# Side-chain replacements in a minibinder against a clostridial MBL fold metallo-hydrolase

Target, an MBL fold metallo-hydrolase from Clostridia: MEILKKVLLRPDLWALDEVGKTVMYLINGDDKALLIDTGFGLSDLKSIVRELCGEKEIMVVNSHGHVDHDSGNNQFDKVYIGRYDEPEAHLKIDDKEKKRVSDMFFDRYLAAGGKLDNWNPGPSGKVIPLRDNDMIDLGNYRLKVLETPGHSLGSIALLEEKKGWLFTGDSILTWEVWGQLERSAALTIYGDSMKKLVGIKDKVNAVFPAHWDEGRSPAGLKRYELSPDVLTIYADGIEKALESKQNWQDYPFRMGKEEKGGMMKCEYFTIGGIAFDPSRTGREEGEM

Starting binder: MTKFEEFEKAAKEIVENNGLEEAVRKLHKLALEYMIEEGLTPYEAPDAYKVVSEGIAEYLKKQ

Modelled complex:
Amino acid sequence: MEILKKVLLRPDLWALDEVGKTVMYLINGDDKALLIDTGFGLSDLKSIVRELCGEKEIMVVNSHGHVDHDSGNNQFDKVYIGRYDEPEAHLKIDDKEKKRVSDMFFDRYLAAGGKLDNWNPGPSGKVIPLRDNDMIDLGNYRLKVLETPGHSLGSIALLEEKKGWLFTGDSILTWEVWGQLERSAALTIYGDSMKKLVGIKDKVNAVFPAHWDEGRSPAGLKRYELSPDVLTIYADGIEKALESKQNWQDYPFRMGKEEKGGMMKCEYFTIGGIAFDPSRTGREEGEM
Amino acid sequence: MTKFEEFEKAAKEIVENNGLEEAVRKLHKLALEYMIEEGLTPYEAPDAYKVVSEGIAEYLKKQ
């Protein structure tokens, strides 16, 4: 298994698949290249991106501020991130947190001959906040920043309107999105984010999530991309979870050190799903 | 039968006896129960998730 697999999805669009855990995307524009996310930092990502895009400027955007998306940031002089996740982009994880992350996620990295001593995650020296409707211009591609709080407070999507490419980070997956974390938005806010994306669905030809896993993504889907119908599936699915507890299931799996707050819940959609904190839905407890 | 084989058999029955929306819910519930019983996290149970994803794929092929 390659530590970083390069897959050409379109003439100027690459998926960069880090050990089947995190998927980064590279858009090789005429004036600049855009790298979306930096993964766990398990490879010499800068050298690989340079080989694909030549001497042009590489602009780096984090879809959100989680360790599996921003840990290669120290390979680049500056990174951009949604403004409400900017604090996370400055963090350097300590040895305890490195052990927790590697214990949970690095089975394939280690099996591929990776070594923990070679793993040096960290922040970029410069972090620049992005805001809703900011534009990224690569020459022949232009991407609009869409704030989509849910999975994290500062989660963003990027829309290339001409090609209809929508990069959604962890806001849409083929399995349950973790919306139960301390810095996740209330479920009503996540629902509003998905309705916002439904509002631009007619401009979307493909949705590109930041995770794809052979064991977790339904067989028969085209790897790395989803139909725009997934936007409606998520918006409708979250609304159903808000309207009725009938299909809530216990979700005992948590990230981080928070131990209070009772049992988390989840609900699954025809594609994907959500995990969420039932004490922070944004609606009154007991609603039908 | 092993616990995993019992899970696979129950999953096949779910696919055979339900429409897509109900099958998705039941398959995931079954997988969560299996993982809890075996002391596995979602990241430690790719085989359980594969049973779910293949069950869902049966419906997608029919579309």

All structures and outcomes below come from computational prediction rather than measurement, and real binding may differ.

## 1. Leu40Asp + Leu60Lys

If Leu40Asp + Leu60Lys is introduced into the starting binder, our first template, the predicted verdict for binding is severe impairment. In the template, loop residue Leu40 grazes target Phe253, while Leu60 in helix 3 grazes target Pro218 and Leu221. The mutant cannot be placed reliably on the target. Charges may be unwelcome beside these nonpolar groups, although neither replacement can be blamed individually.

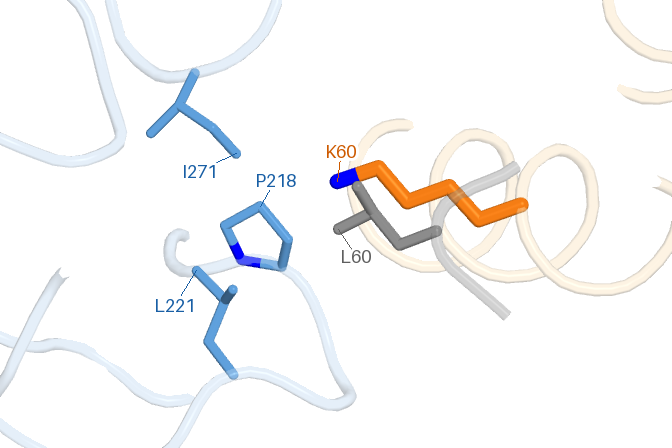
Leu60Lys, overlaid on the template's pose near target Pro218, Leu221 and Ile271, with the old side chain gray, the new one orange and target residues blue. Throughout, dashed lines are the polar contacts of just the one model drawn; the text counts only contacts that most of the models share.

## 2. Thr41Tyr

Given Thr41Tyr, predicted binding drops. Loop residue Thr41 only brushes target Phe253, whereas tyrosine packs against it and hydrogen-bonds to the backbone of target Arg254. However, binder Met35 loses Phe253 and binder Tyr43 loses target Trp178. In this loop, the new contacts apparently cost more than they contribute.

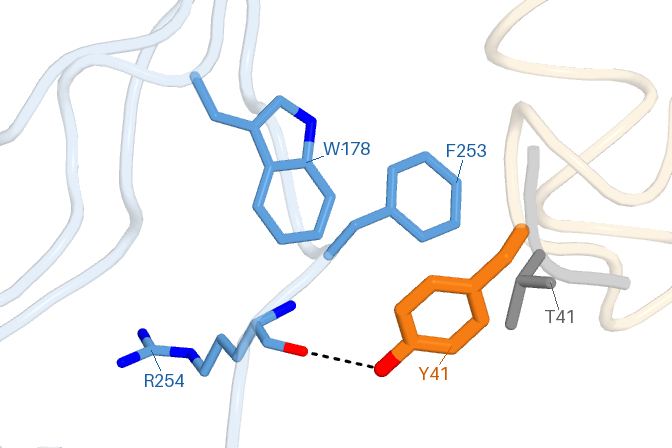
Thr41Tyr with target Trp178, Phe253 and Arg254.

## 3. Lys29Ser + Ala57Leu

Binding after Lys29Ser + Ala57Leu is tentatively predicted to be reduced. Lys29 in helix 2 makes slight contact with target Gln249, and Ala57 in helix 3 rests on target Ala219. No dependable model of the mutant complex emerges. Leucine may be too bulky for the space alanine fills, but shortening the lysine could also matter.

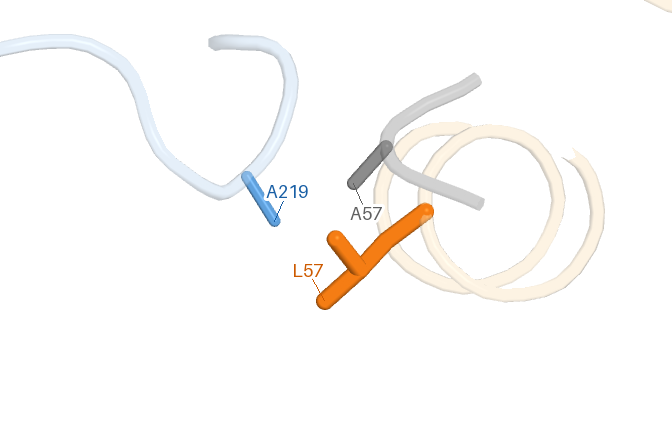
Ala57Leu beside target Ala219.

## 4. Leu20Gln + Arg25Asn

With Leu20Gln + Arg25Asn, the computed verdict is impairment. Both positions lie in helix 2. Asn25 reproduces the arginine's packing and hydrogen bond with target Asn247, as well as its backbone hydrogen bond with target Gln249. Polar Gln20, however, scarcely reaches target Thr270, on which leucine packs. This suggests position 20 as the cause, without isolating it.

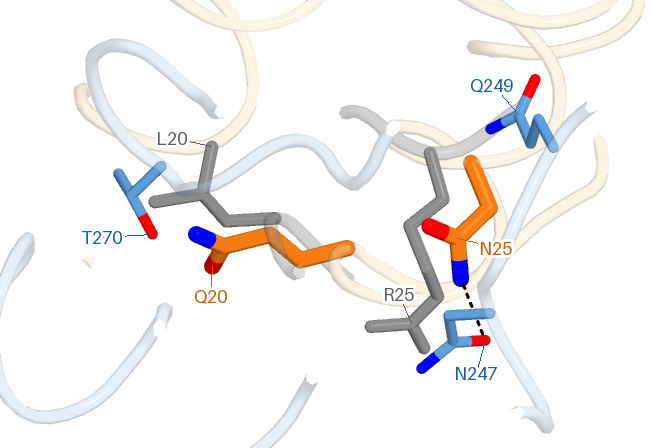
Leu20Gln + Arg25Asn with target Asn247, Gln249 and Thr270.

## 5. Ser53Ala

Modelled binding stays about level given Ser53Ala. Ser53 in helix 3 skims the target loop from Gly215 to Ala219. Alanine packs on Arg216 of that loop, and binder Ile56 gains contact with target Pro218. The serine hydroxyl seems dispensable here, but the added packing brings no clear advantage, so the template keeps serine.

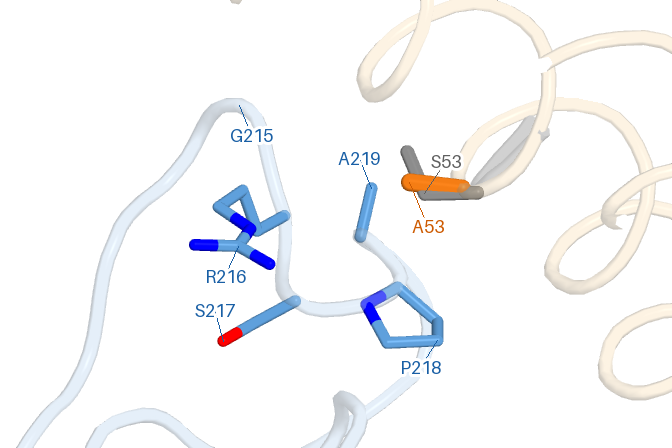
Ser53Ala beside the target loop from Gly215 to Ala219.

## 6. Lys29Glu

After Lys29Glu, the tentative prediction is reduced binding. Like lysine, glutamate makes only marginal contact with target Gln249. Elsewhere, binder Ser53 gains a hydrogen bond to the backbone of target Ser217, while binder Leu32 loses target Tyr251. The charge reversal may shift helix 2, but the contacts offer no clear explanation.

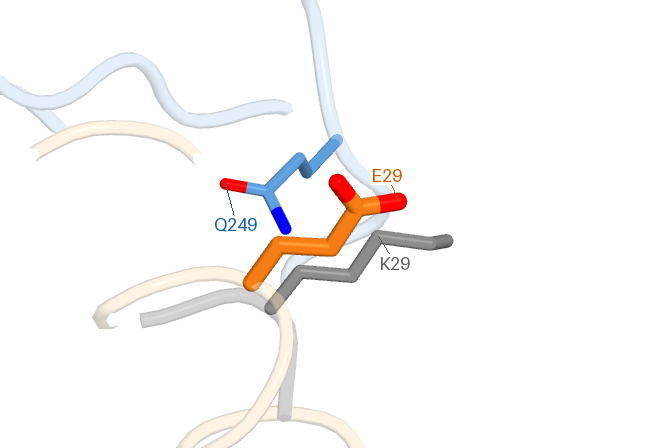
Lys29Glu beside target Gln249.

## 7. Pro42Phe

If Pro42Phe is introduced, the expected verdict for binding is improvement. Loop residue Pro42 packs only on target Phe253. Phenylalanine keeps that partner, reaches target Trp175, Trp178 and Arg216, and forms a backbone hydrogen bond with Arg216. Binder Tyr49 and Ser53 also gain packing on target Glu176 and Arg216, respectively. The large ring probably fills an aromatic pocket that proline leaves partly empty. This mutant becomes the template.

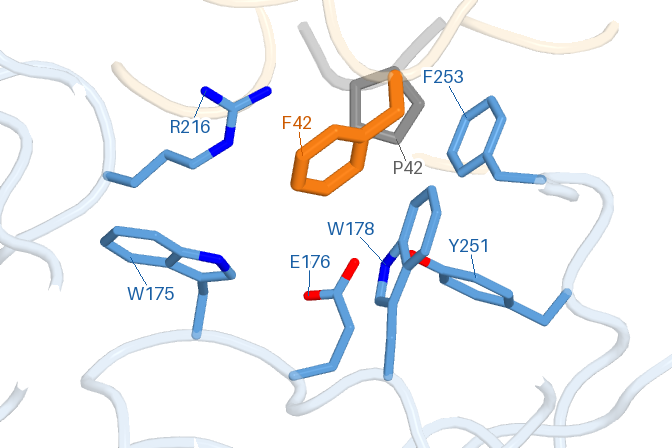
Pro42Phe among target Trp175, Trp178, Arg216 and Phe253.

## 8. Thr41Tyr

Given Thr41Tyr on the Phe42 template, predicted binding rises. Where threonine merely brushes target Phe253, tyrosine packs on target Phe253, Gly256 and Lys257 and hydrogen-bonds to the backbones of Arg254 and Gly256. Binder Phe42 gives up target Arg216 and takes over target Phe105 from binder Tyr43.

The same replacement is unfavorable beside Pro42 in mutant 2, so its value depends on its neighbor. Phe42 may position the loop so that tyrosine fits. Tyr41 joins the template.

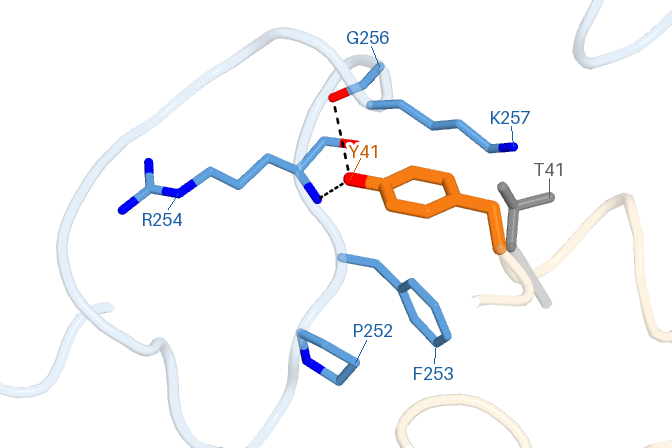
Thr41Tyr with target Phe253, Arg254, Gly256 and Lys257.

## 9. Lys50Pro

Binding after Lys50Pro is provisionally predicted to be greatly reduced. Lys50 only lightly touches target Gly215 in this template, yet the mutant has no credible bound arrangement. Proline lacks an amide hydrogen and tends to distort helices, so it probably disrupts helix 3 where the two backbones meet.

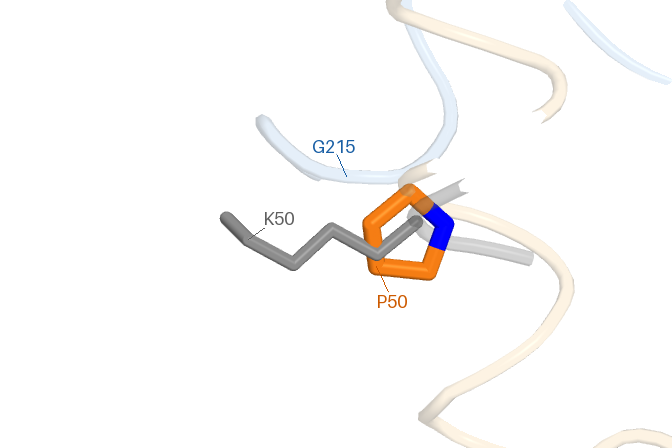
Lys50Pro beside target Gly215.

## 10. Tyr49Ile

With Tyr49Ile, the predicted verdict is severe impairment. Both side chains pack on target Arg216 from helix 3, and the mutant even adds contacts from binder Leu32 to target Gln249 and binder Ala57 to target Ala219. The contacts therefore do not explain the loss. Possibly a flat aromatic ring suits arginine better than a branched aliphatic group does.

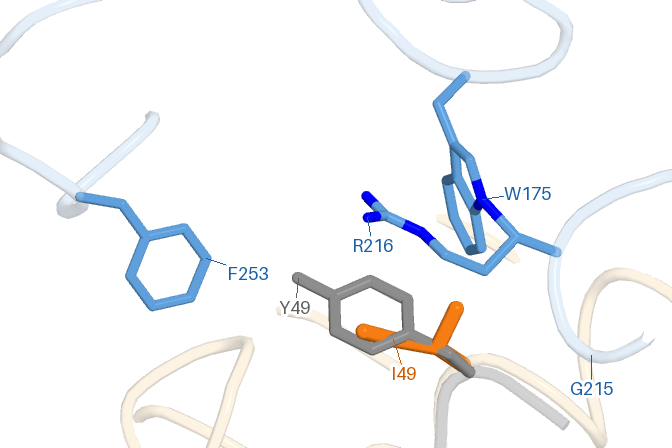
Tyr49Ile with target Trp175, Gly215, Arg216 and Phe253.

## 11. Ser53His

Computed binding drops given Ser53His. In the current template, Ser53 packs on target Arg216 and hydrogen-bonds to the backbone of target Gly215. Histidine bonds to the Arg216 backbone instead and extends its packing to target Ser217. Binder Gly39 gains a backbone hydrogen bond with target Lys257, but binder Ile56 loses target Pro218, and binder Leu60 loses target Gly220 and Leu221. Since alanine is tolerated on the earlier template, the likely problem is bulk that pushes helix 3 away.

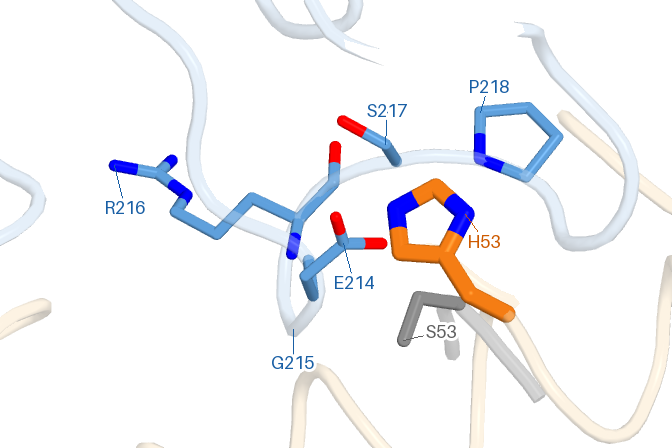
Ser53His beside the target loop from Glu214 to Pro218.

## 12. Tyr43Trp

After Tyr43Trp, the tentative prediction is essentially unchanged binding. Either ring packs on target Met104 from the binder's loop, and the mutant adds a backbone-to-backbone hydrogen bond between binder Lys50 and target Gly215. The larger indole finds no new packing partner, which may explain the lack of benefit. The template keeps tyrosine.

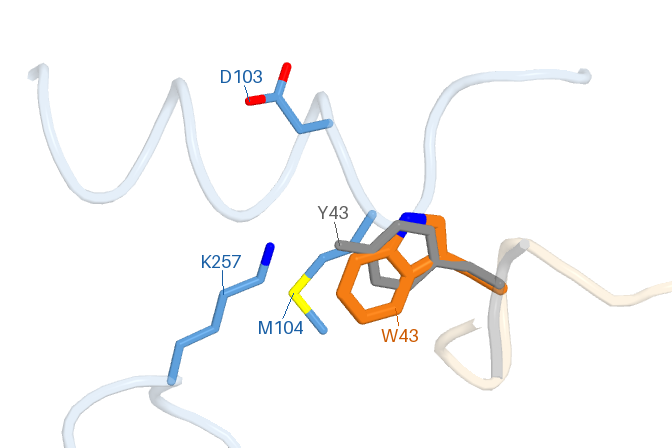
Tyr43Trp with target Asp103, Met104 and Lys257.

## 13. Tyr41His

If Tyr41His is introduced, the modelled verdict for binding is impairment. Histidine preserves the hydrogen bond to the backbone of target Arg254, but loses the bond to target Gly256 and the packing on Phe253, Gly256 and Lys257. A new backbone bond between binder Lys50 and target Gly215 does not compensate. The smaller ring seems unable to span the surface that tyrosine covers in this template.

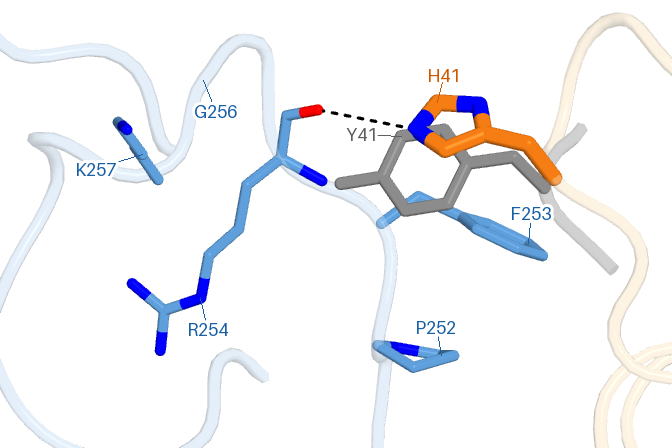
Tyr41His with target Phe253, Arg254, Gly256 and Lys257.

## 14. Tyr43Pro + Glu44Pro

Given Tyr43Pro + Glu44Pro, predicted binding falls steeply. In the template's loop, Tyr43 packs on target Met104 and Glu44 forms a salt bridge with target Lys257. The mutant cannot be positioned with confidence. Consecutive prolines remove both the ring and the negative charge and restrict the backbone, and these effects cannot be separated here.

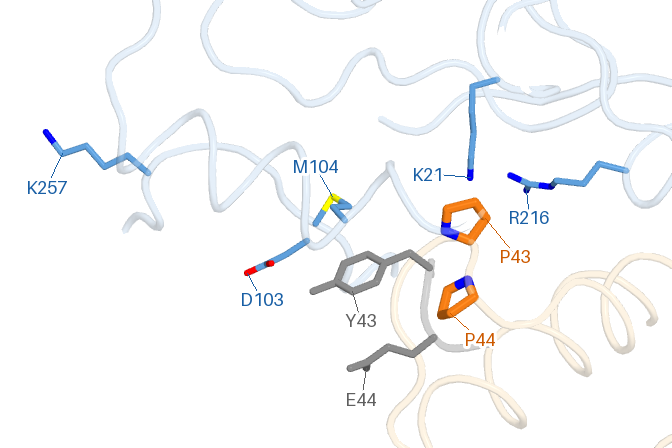
Tyr43Pro + Glu44Pro with target Asp103, Met104, Arg216 and Lys257.

## 15. Arg25Tyr

Binding after Arg25Tyr is tentatively expected to be much reduced. Arg25 in helix 2 packs on target Asn247 and makes a backbone hydrogen bond with target Gln249, whereas the mutant yields no trustworthy complex. Asparagine preserves these contacts in mutant 4, so the rigid, bulky ring may be a greater problem than the missing charge.

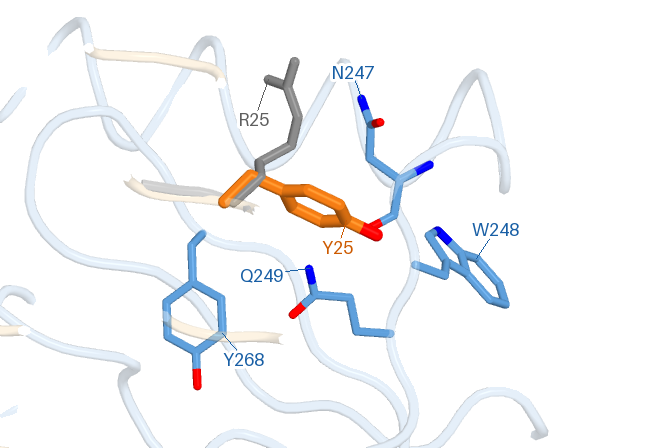
Arg25Tyr, overlaid on the template's pose near target Asn247, Trp248, Gln249 and Tyr268.

## 16. Ile36Val + Ala57Gly

With Ile36Val + Ala57Gly, the predicted verdict is improvement. Val36 in helix 2 retains isoleucine's packing on target Pro252. In helix 3, Ala57 skims target Pro218, Ala219 and Gly220, while glycine skims only Ala219. Binder Lys50 gains its backbone bond with target Gly215, although binder Leu32 loses target Tyr251 and binder Leu60 loses target Gly220. Smaller side chains may let the helices settle more closely, but neither replacement can be credited alone. Both enter the template.

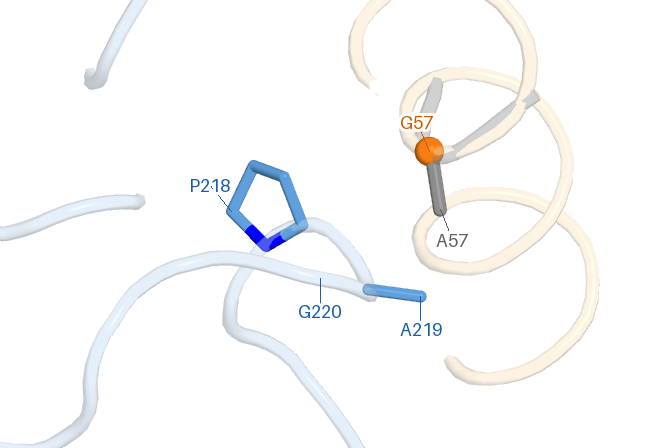
Ala57Gly beside target Pro218, Ala219 and Gly220.

## 17. Phe42Pro

Expected binding drops sharply given Phe42Pro. Phe42 packs on target Met104, Phe105, Trp178 and Phe253, of which proline retains only Phe253. Binder Tyr41 also loses its hydrogen bond to the backbone of target Arg254. This reversal supports the inference that Phe42 both fills a hydrophobic pocket and helps position its neighbor.

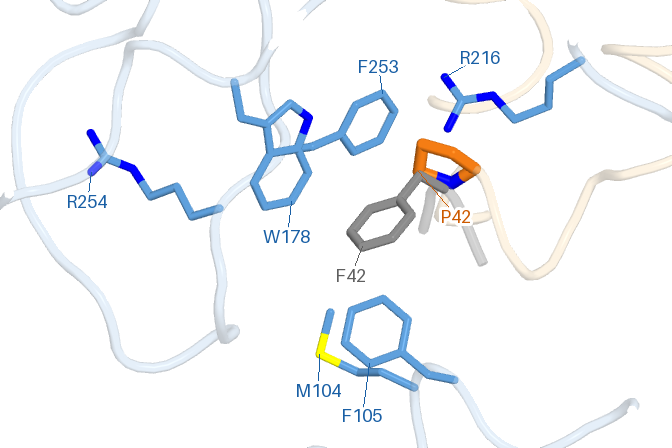
Phe42Pro among target Met104, Phe105, Trp178, Phe253 and Arg254.

## What the target asks of a binder

The best design is mutant 16, which carries Ile36Val + Thr41Tyr + Pro42Phe + Ala57Gly. Its interface is modelled with confidence, and its predicted binding is far better than that of the starting binder.

Final binder: MTKFEEFEKAAKEIVENNGLEEAVRKLHKLALEYMVEEGLYFYEAPDAYKVVSEGIGEYLKKQ

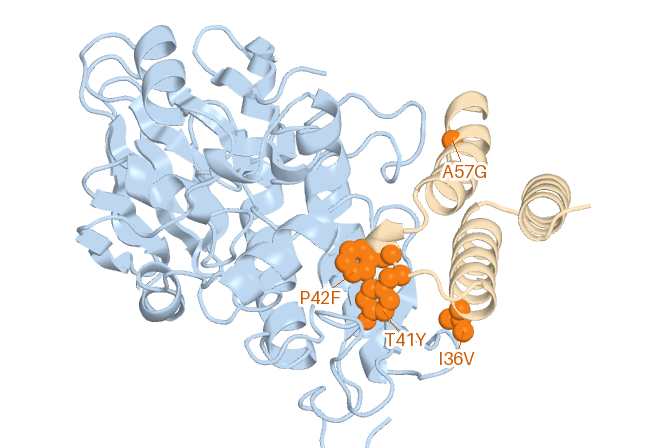
The final complex, with the target pale blue, the binder pale orange and side chains that differ from the start as orange spheres.

The predictions favor an aromatic binder loop. Phenylalanine at 42 sits among target Met104, Phe105, Trp178 and Phe253. With it in place, tyrosine at 41 adds packing and hydrogen bonds along the target loop from Phe253 to Lys257. Position 43 accepts tyrosine or tryptophan against target Met104, and Glu44 pairs with target Lys257.

In helix 2, the favored design keeps nonpolar side chains at 20, 32, 35 and 36, facing target Thr270, Tyr268, Phe253 and Pro252, and arginine at 25 against target Asn247. In helix 3, it keeps tyrosine at 49 against target Arg216 and small residues at 53 and 57, where the target loop runs close. Binder Ile56 and Leu60 supply nonpolar packing on target Pro218 and Leu221.

The predictions disfavor proline at 42 or 50, histidine at 41 or 53, isoleucine at 49, tyrosine at 25 and glutamate at 29. The pairs Leu40Asp + Leu60Lys, Lys29Ser + Ala57Leu, Leu20Gln + Arg25Asn and Tyr43Pro + Glu44Pro are also disfavored, although their individual replacements remain unresolved.